Side-chain swaps in a minibinder against a GNAT family N-acetyltransferase

The target is a GNAT family N-acetyltransferase from Lactobacillaceae.

Target sequence: MQWFDKQFTELTVNELFAILKLRAQVFNGEQQSSYPDPDDSDPLAHHVFATTNGEVVAYARYFIQNDVVTFGRVVVAPQARGIGLGGKIIEHLLSGIKVNFPNFKITIHAQAYVEDFYKKYGFESVGDHFMEAEREHVTMVHEPLNDIYDK

Starting binder sequence: NFKDMAEVIEFDGKEYLALGLFSAGRNYVALGPADEDEKGPVYLFIAEKDETLEEAALRKLEEVKEENQ

In silico complex, binder last:
């Protein structure tokens, strides 16, 4: 299993297609979401993904939006679930964000059922749950990753 | 709409793969070198009104050619 963190322009067209196919399979097929996919954030994003036997099996993206880092489109392929790839996605996301955007706050719309999972990585919930893409979400915030000793 | 469409496009003696996608009422095109061993650049953009997938891909390739001159 090999992990990648690529800016959009570093992808091959076949990598981009595999990524978008996996996202559509999970969000539109399994979750029956009407969430726009792809969208205008994809050319601006860092794409984090894992491959096994030439297939993309884990994916997320991160990018700057409204002066914060956000990430989303967190997916694990059905055949690759149950081996801890969800946690590895988040570790790779945070590693890439620390390298590329160390001074930005992180703000995400997390699905409500994984709220406690993100708290283990230092995220805090803000406000009430809300519906997005026909699923319950909560806003979660993390201080900048290099902000340990800021005044 | 462009959902599930794919075409091989020849431009300036080189082959490109154009992949059609449909999202939020818009036709998107993913475009890049057809050779799997060739790295980028890759583009993701919206087709203009009444373009075919091939027309959108060729328009983008012409734009890139002009920008690189």
């Amino acid at each position: 299993m090999q992990w990648f963190d690529k800016q959009f322009t570093e992808l091959t067209v076949n990598e981009l297609f595999a990524i978008l196919k996996l996202r559509a399979q999970v969000f539109n097929g399994e979750q029956q979401s009407s969430y726009p996919d792809p969208d205008d954030s994809d050319p601006l994003a860092h794409h984090v993904f894992a491959t096994t036997n030439g297939e993309v099996v884990a994916y997320a993206r991160y990018f700057i939006q409204n002066d914060v880092v956000t990430f989303g489109r967190v997916v694990v392929a059905p055949q690759a679930r149950g081996i801890g790839l969800g946690g590895k996605i988040i570790e790779h996301l945070l590693s890439g964000i620390k390298v590329n955007f160390p001074n930005f706050k992180i703000t995400i719309h997390a699905q409500a059922y994984v709220e406690d999972f993100y708290k283990k990585y230092g995220f805090e919930s803000v406000g009430d749950h809300f519906m997005e893409a026909e699923r319950e979400h909560v806003t979660m915030v993390h201080e900048p990753l290099n902000d340990i000793y800021d005044k | 709409n462009f959902k599930d469409m794919a075409e091989v496009i020849e431009f300036d003696g080189k082959e490109y793969l154009a992949l059609g996608l449909f999202s939020a009422g818009r036709n998107y095109v993913a475009l890049g070198p057809a050779d799997e061993d060739e790295k980028g650049p890759v583009y993701l953009f919206i087709a203009e009104k009444d373009e075919t997938l091939e027309e959108a891909a060729l328009r983008k390739l012409e734009e890139v050619k002009e920008e690189n001159q």

Every structure and binding outcome here is predicted by computation, and none is measured.

Round 1 changes binder valine 42 to phenylalanine. In the parent, meaning the best design so far, this loop valine nestles against target Phe8, Leu11, Thr12 and Val13. What is the verdict: tighter, looser or the same binding?

Result: Much looser, by prediction, so the parent stays. The variant has no reliable bound position, perhaps because an aromatic ring overfills a space that suits valine.

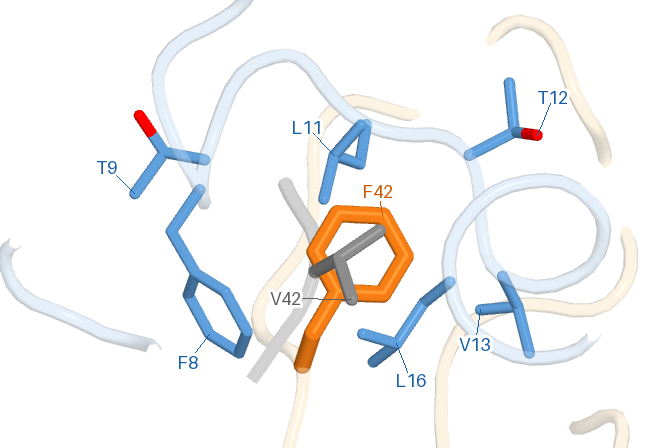
Valine 42 to phenylalanine near target Phe8, Leu11, Thr12 and Val13, with the old side chain gray, the new one orange and target residues blue. In every panel, a dashed line is a polar contact in that particular model; only those that persist from model to model count as bonds in the text.

Round 2 changes binder glycine 32 to lysine. The glycine, on strand 3, only grazes target Val13. How would the swap change engagement with the target?

Result: It greatly weakens predicted engagement and is dropped. No convincing complex forms. Glycine has no side chain, so there may be little room here for a long, charged one.

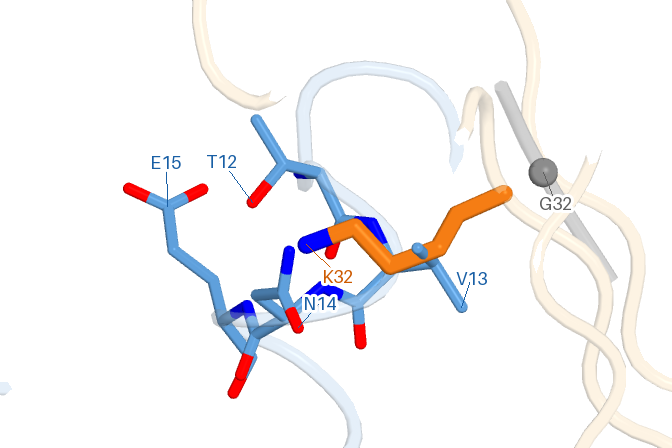
Glycine 32 to lysine, with target Thr12, Val13, Asn14 and Glu15.

Round 3 changes binder leucine 31 to alanine and glutamate 36 to arginine. Leu31, on strand 3, brushes target Val13, while the loop glutamate brushes target Thr12 and Asn14. Would the pair make the binder better?

Result: Probably not; predicted binding looks unchanged, and the parent stays. The alanine still skims target Val13 and the arginine skims Thr12. Binder Asp4 gains a salt bridge to target Lys21, and binder Val42 meets target Leu16. Neither replaced side chain seems essential.

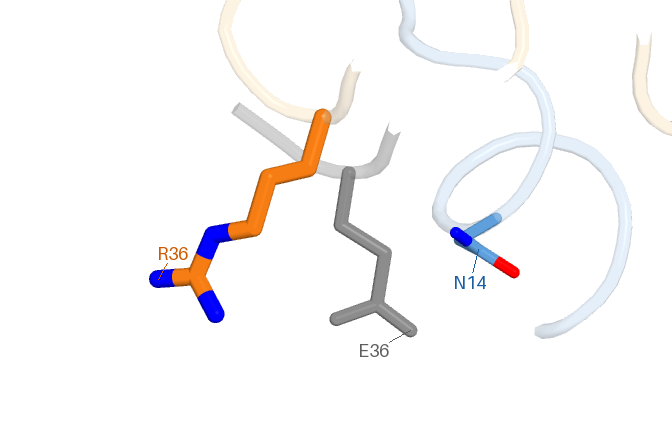
Glutamate 36 to arginine, with target Asn14.

Round 4 changes binder alanine 24 to isoleucine. This loop alanine rests on target Pro36. Would the swap tighten or loosen the grip?

Result: Neither, according to the prediction, so it is not kept. The isoleucine trades that contact for glancing ones with target Asn28, Ser34 and Tyr35, and binder Asp4 again pairs with target Lys21. The added bulk apparently finds no pocket.

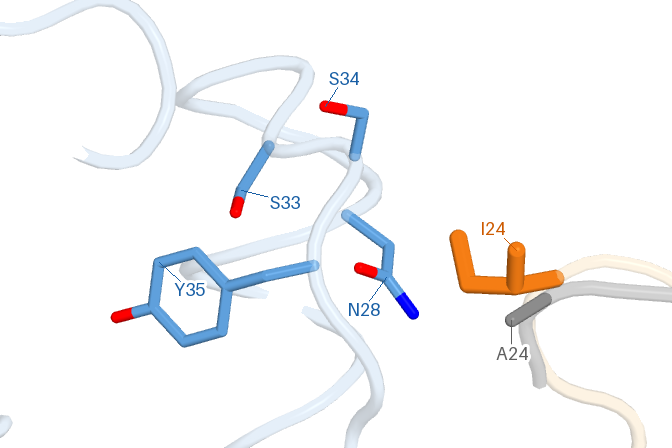
Alanine 24 to isoleucine, with target Asn28, Ser34 and Tyr35.

Round 5 changes binder alanine 24 to leucine, again replacing the methyl group on target Pro36. Is this variant worse at binding than the parent?

Result: No, it is predicted to be about equivalent, and alanine stays. The leucine leans on target Tyr35 instead, plausibly exchanging one modest nonpolar contact for another.

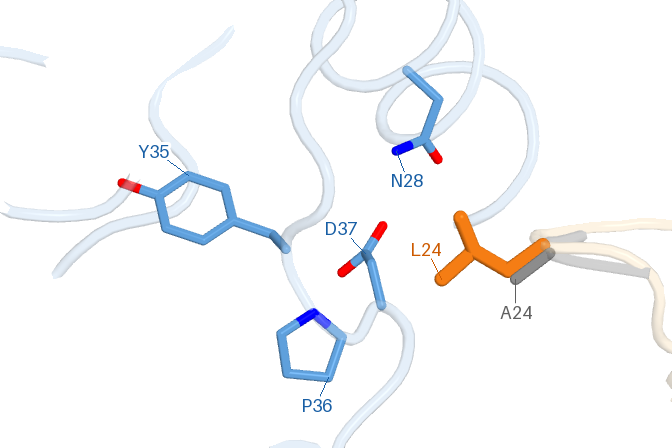
Alanine 24 to leucine, with target Tyr35, Pro36 and Asp37.

Round 6 changes binder leucine 17 to lysine. The leucine, on strand 2, lies against target Val13. Is binding tighter, looser or the same?

Result: Far looser in the prediction, with no dependable docking, so leucine stays. Covering a valine with lysine would likely bury a charge where a hydrophobic side chain fits comfortably.

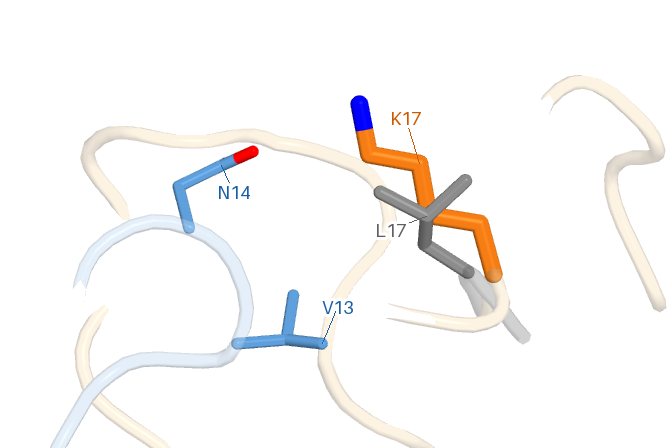
Leucine 17 to lysine, with target Val13 and Asn14.

Round 7 changes binder leucine 44 to tyrosine. From strand 4, the leucine contacts target Phe8, Asp42 and Pro43. What happens to engagement?

Result: Modelled engagement weakens, and the swap is discarded. The binder's placement becomes uncertain. Tyrosine's rigid ring and polar hydroxyl may fit this spot less well than the smaller leucine.

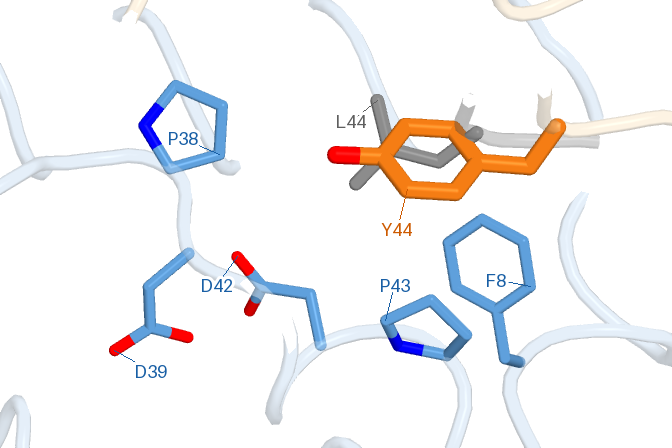
Leucine 44 to tyrosine, with target Phe8, Asp42 and Pro43.

Round 8 changes binder alanine 24 to phenylalanine and alanine 30 to leucine. The first alanine touches target Pro36, and the second, on strand 3, touches target Leu16. Would these swaps improve the binder?

Result: Probably not; computed binding is about the same, and neither is kept. The phenylalanine covers target Ser34, Tyr35 and Pro36, and the leucine reaches target Leu16 and Phe17. Binder Val42 loses its packing with target Phe8, which may offset the gains.

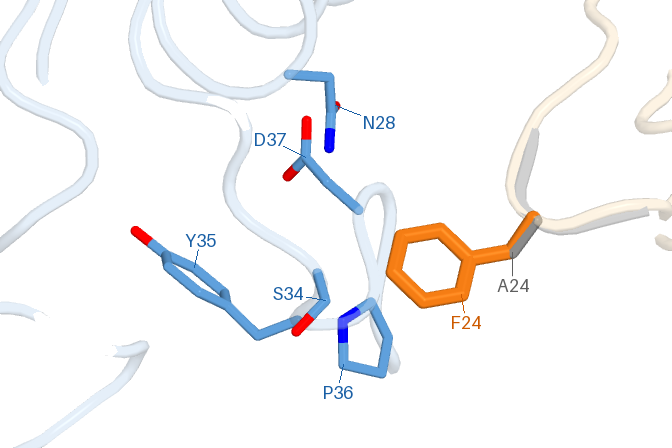
Alanine 24 to phenylalanine, with target Ser34, Tyr35 and Pro36.

Round 9 changes binder serine 23 to glutamine. The serine, on strand 2, hydrogen bonds to the backbone of target Asp37 and Pro38. Would this tighten or loosen the grip?

Result: Tighten it greatly, by prediction, and the variant becomes the parent. The glutamine hydrogen bonds to target Asn28 and the backbone of Tyr35 and Asp37, while pressing against Asn28, Pro36 and Asp37. Its longer reach and its amide, both a donor and an acceptor, probably let it span the target's helix and loop. Binder Asp4 and Leu21 also engage target Lys21, and binder Arg26 takes over from Ala24 against target Pro36.

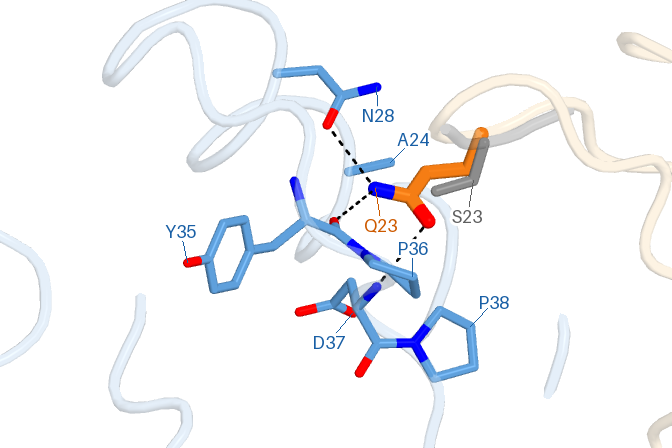
Serine 23 to glutamine, with target Asn28, Tyr35, Pro36, Asp37 and Pro38.

Round 10 changes binder alanine 30 to phenylalanine and leucine 31 to valine. The alanine sits on target Leu16, and the leucine just reaches target Val13. Does this variant bind worse than the parent?

Result: Yes, it is predicted to be far worse and is dropped. No credible binding arrangement emerges. Earlier variants tolerate leucine at 30 and alanine at 31, so crowding by the ring is plausible, but neither swap is tested alone.

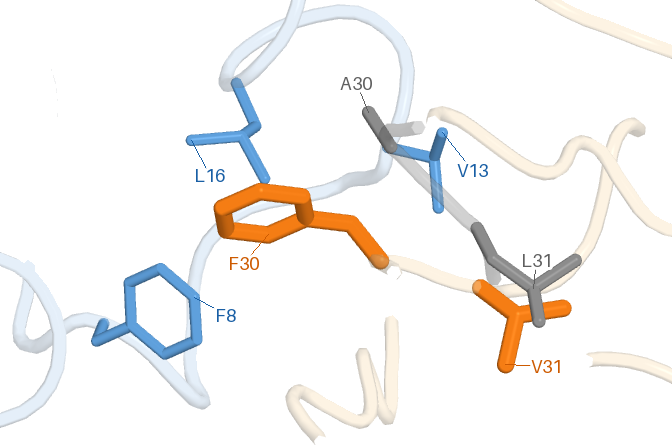
Alanine 30 to phenylalanine and leucine 31 to valine, with target Phe8, Val13 and Leu16.

Round 11 changes binder tyrosine 28 to arginine and valine 42 to alanine. The tyrosine, on strand 3, lies on target Pro38, and the valine meets target Phe8, Thr12 and Val13. What is the verdict: tighter, looser or the same?

Result: Much looser as modelled, with no trustworthy complex, so the parent stands. Both swaps probably sacrifice hydrophobic packing, and their effects cannot be separated.

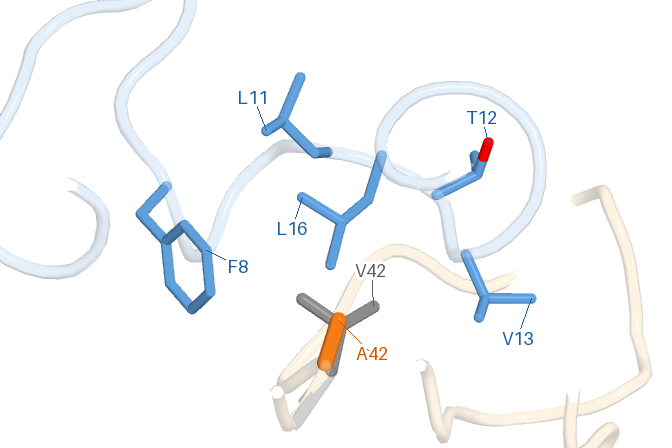
Valine 42 to alanine, with target Phe8, Thr12 and Val13.

Round 12 changes binder alanine 6 to serine. This strand 1 alanine has no lasting contact with the target. How would engagement change?

Result: Predicted engagement weakens, so the parent is retained. The serine makes no steady contact either, but binder Gln23 loses its packing on target Pro36 and its bonds to the Tyr35 and Asp37 backbone. The effect seems indirect, perhaps a shift in how the binder sits.

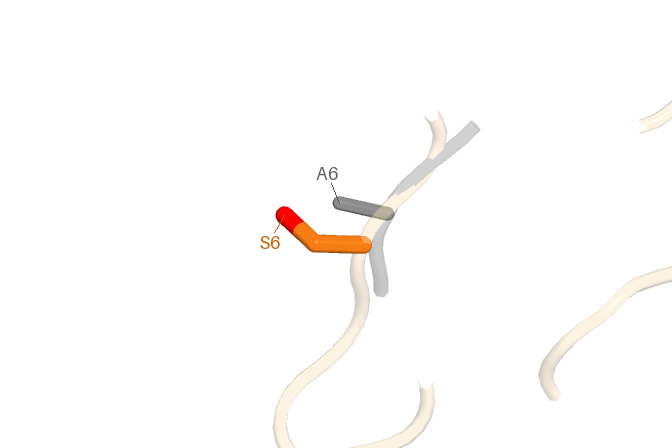
Alanine 6 to serine, with no target residue close enough to show.

Round 13 changes binder aspartate 4 to lysine and leucine 17 to alanine. The aspartate, on strand 1, forms a salt bridge with target Lys21, and the leucine covers target Val13. Would this make a better binder?

Result: Probably not; it looks far worse in prediction and is discarded. The binder cannot be placed with confidence. Repulsion between lysines, lost hydrophobic cover or both could be responsible.

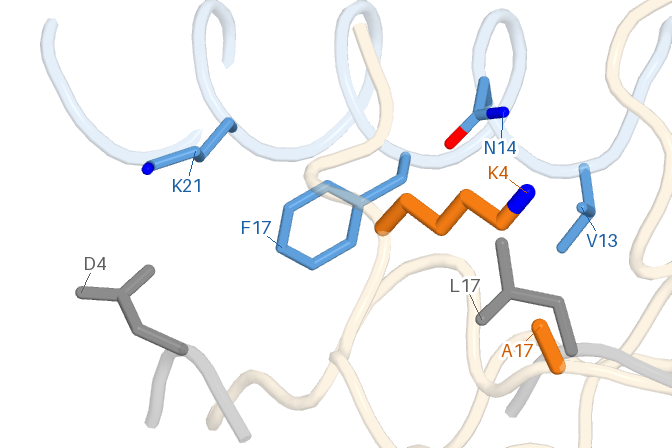
Aspartate 4 to lysine and leucine 17 to alanine, with target Val13 and Lys21.

Round 14 changes binder glutamine 23 to arginine. The glutamine links target Asn28 with the loop from Tyr35 to Asp37. Would the grip tighten or loosen?

Result: It is predicted to loosen greatly, so glutamine stays. The arginine hydrogen bonds to target Asn28 and the Leu20 and Asp37 backbone, touches target Ala24 and forms a salt bridge with Asp37. Binder Leu44 also reaches target Pro38. However, position 23 lets go of target Tyr35 and Pro36, binder Leu21 leaves target Lys21, and binder Arg26 leaves target Pro36. A close fit seems to matter more here than charge pairing.

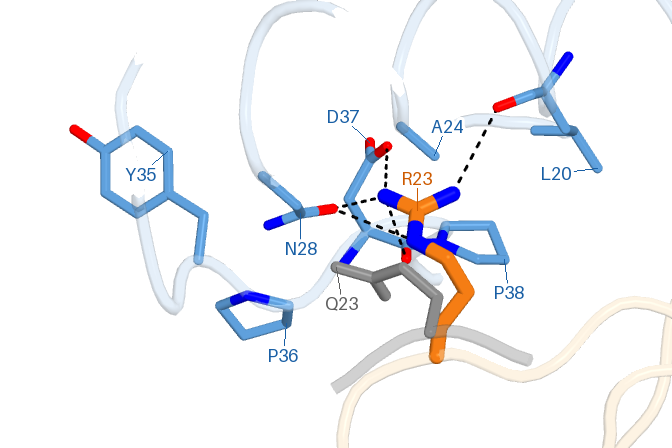
Glutamine 23 to arginine, with target Leu20, Ala24, Asn28 and Asp37.

Round 15 changes binder methionine 5 to alanine. The methionine, on strand 1, makes no consistent target contact. Is the variant worse at binding than the parent?

Result: No, it is predicted to be better and becomes the parent. The alanine has no steady contact either, so the contacts do not explain the gain.

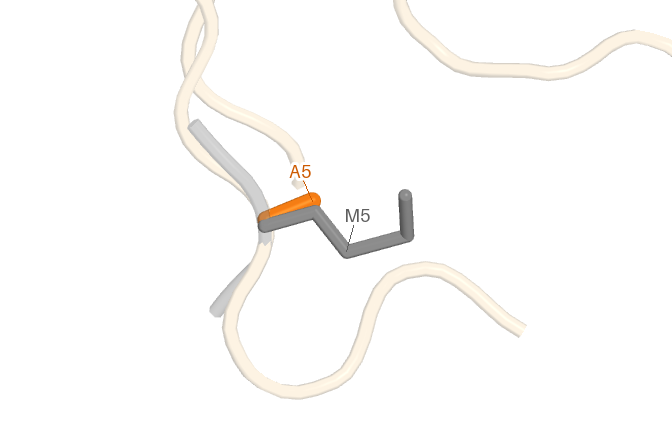
Methionine 5 to alanine, with no target residue near enough to draw.

Round 16 changes binder valine 42 to tyrosine. The valine now sits among target Phe8, Thr12, Val13 and Leu16. Tighter, looser or the same?

Result: Far looser by computation, with no reliable docking, so valine stays. As with phenylalanine, an aromatic ring appears too large for this hollow.

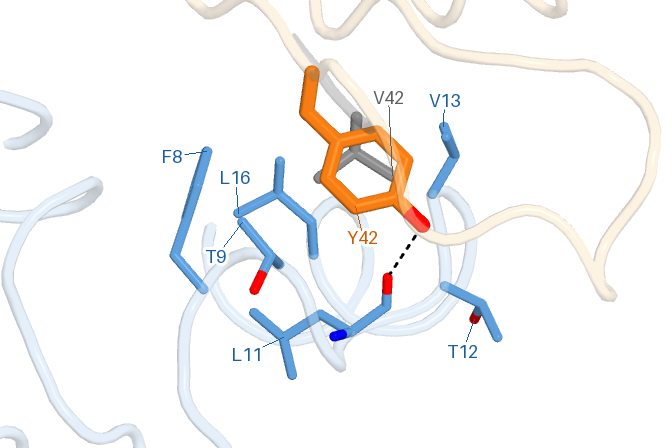
Valine 42 to tyrosine, with target Phe8, Thr12, Val13 and Leu16.

Round 17 changes binder alanine 6 to serine and alanine 30 to proline. The first has no steady target contact, and the second rests on target Leu16. How would the pair change engagement?

Result: It strengthens predicted engagement, and both swaps enter the parent. The proline contacts target Leu16 and Phe17, binder Leu21 also reaches that phenylalanine, and the serine still lacks a steady partner. Proline's compact ring may suit this hydrophobic patch. The serine's poor showing in round 12 supports that reading, but the parent differs and proline is never tested alone.

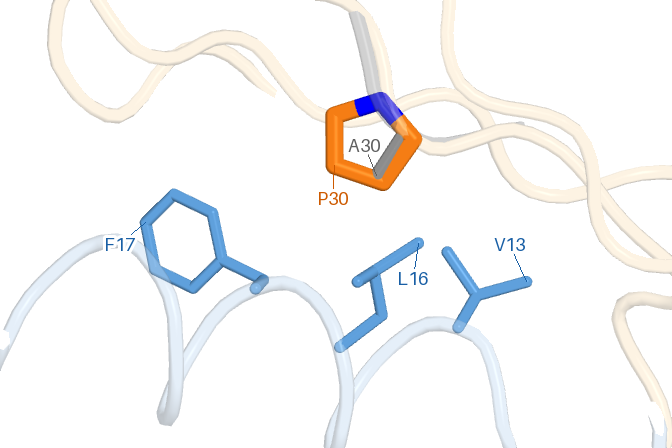
Alanine 30 to proline, with target Val13, Leu16 and Phe17.

Round 18 changes binder alanine 24 to methionine. The alanine now only brushes target Ser34, Tyr35 and Pro36. Would the swap improve the binder?

Result: Probably not; predicted binding looks worse, and alanine stays. The methionine settles on target Ser34, while binder Gln23 loses its hold on target Pro36 and the Tyr35 backbone. Large residues here are neutral beside binder Ser23, so the cost may come from disturbing the glutamine.

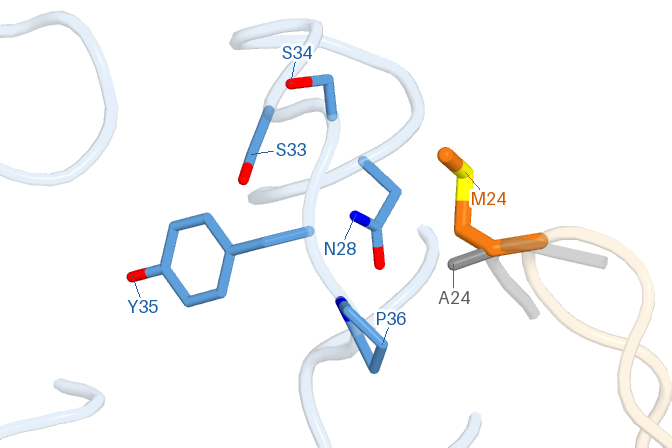
Alanine 24 to methionine, with target Ser34, Tyr35 and Pro36.

Round 19 changes binder glutamate 36 to aspartate. This loop glutamate now hydrogen bonds to target Asn14. Would the swap tighten or loosen the grip?

Result: Likely neither, as modelled, and glutamate stays. The aspartate keeps that bond and adds packing against target Thr12, so either acid seems to serve.

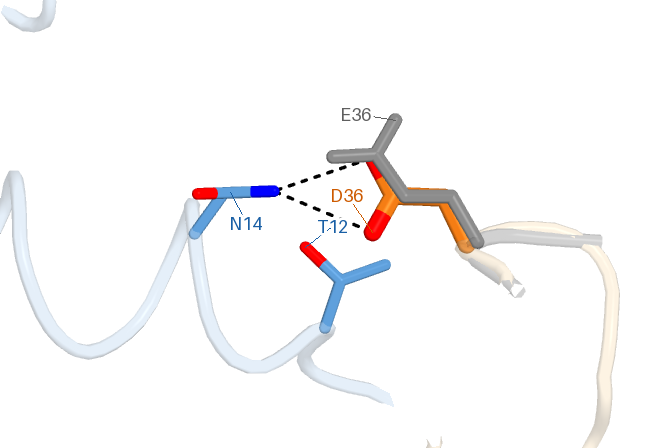
Glutamate 36 to aspartate, with target Thr12 and Asn14.

The best design is that of round 17, which has a confidently modelled interface and is predicted to bind far better than the start. It carries methionine 5 to alanine, alanine 6 to serine, serine 23 to glutamine and alanine 30 to proline.

Final binder sequence: NFKDASEVIEFDGKEYLALGLFQAGRNYVPLGPADEDEKGPVYLFIAEKDETLEEAALRKLEEVKEENQ

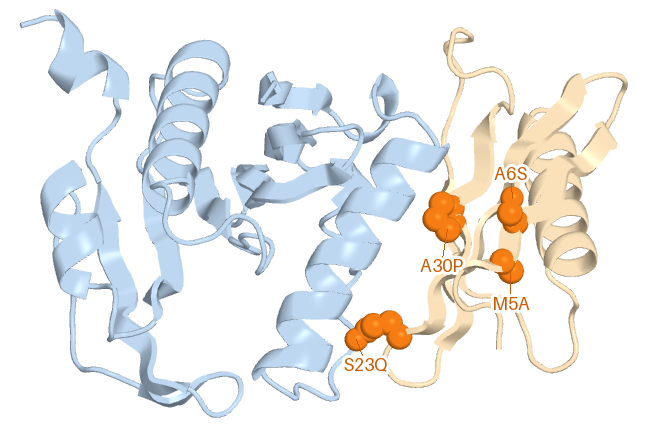
The final complex, with the target pale blue, the binder pale orange and side chains that differ from the start as orange spheres.

Against this target, the predictions favor closely fitted aliphatic side chains over the helical patch of Val13, Leu16, Phe17 and Leu20. The binder supplies leucines at 17, 19, 21 and 44, a compact proline at 30 and valine at 42. They also favor glutamine at binder position 23, whose neutral amide bonds to target Asn28 and the nearby loop backbone. Around these, binder Arg26 and Tyr28 cover target Pro36 and Pro38, while acidic residues at binder positions 4 and 36 meet target Lys21 and Asn14. The case for binder positions 19, 21 and 26 rests on contacts alone, and alanine at 5 helps for reasons the contacts do not reveal.

In the binder, the predictions disfavor aromatic rings at 42, tyrosine at 44, lysine at 17 or 32, and arginine at 23. Phenylalanine at 30 and the loss of Asp4 or Tyr28 are suspect, though tested only in paired swaps. Extra bulk at 24 brings no predicted benefit, so alanine is the favored neighbor for Gln23.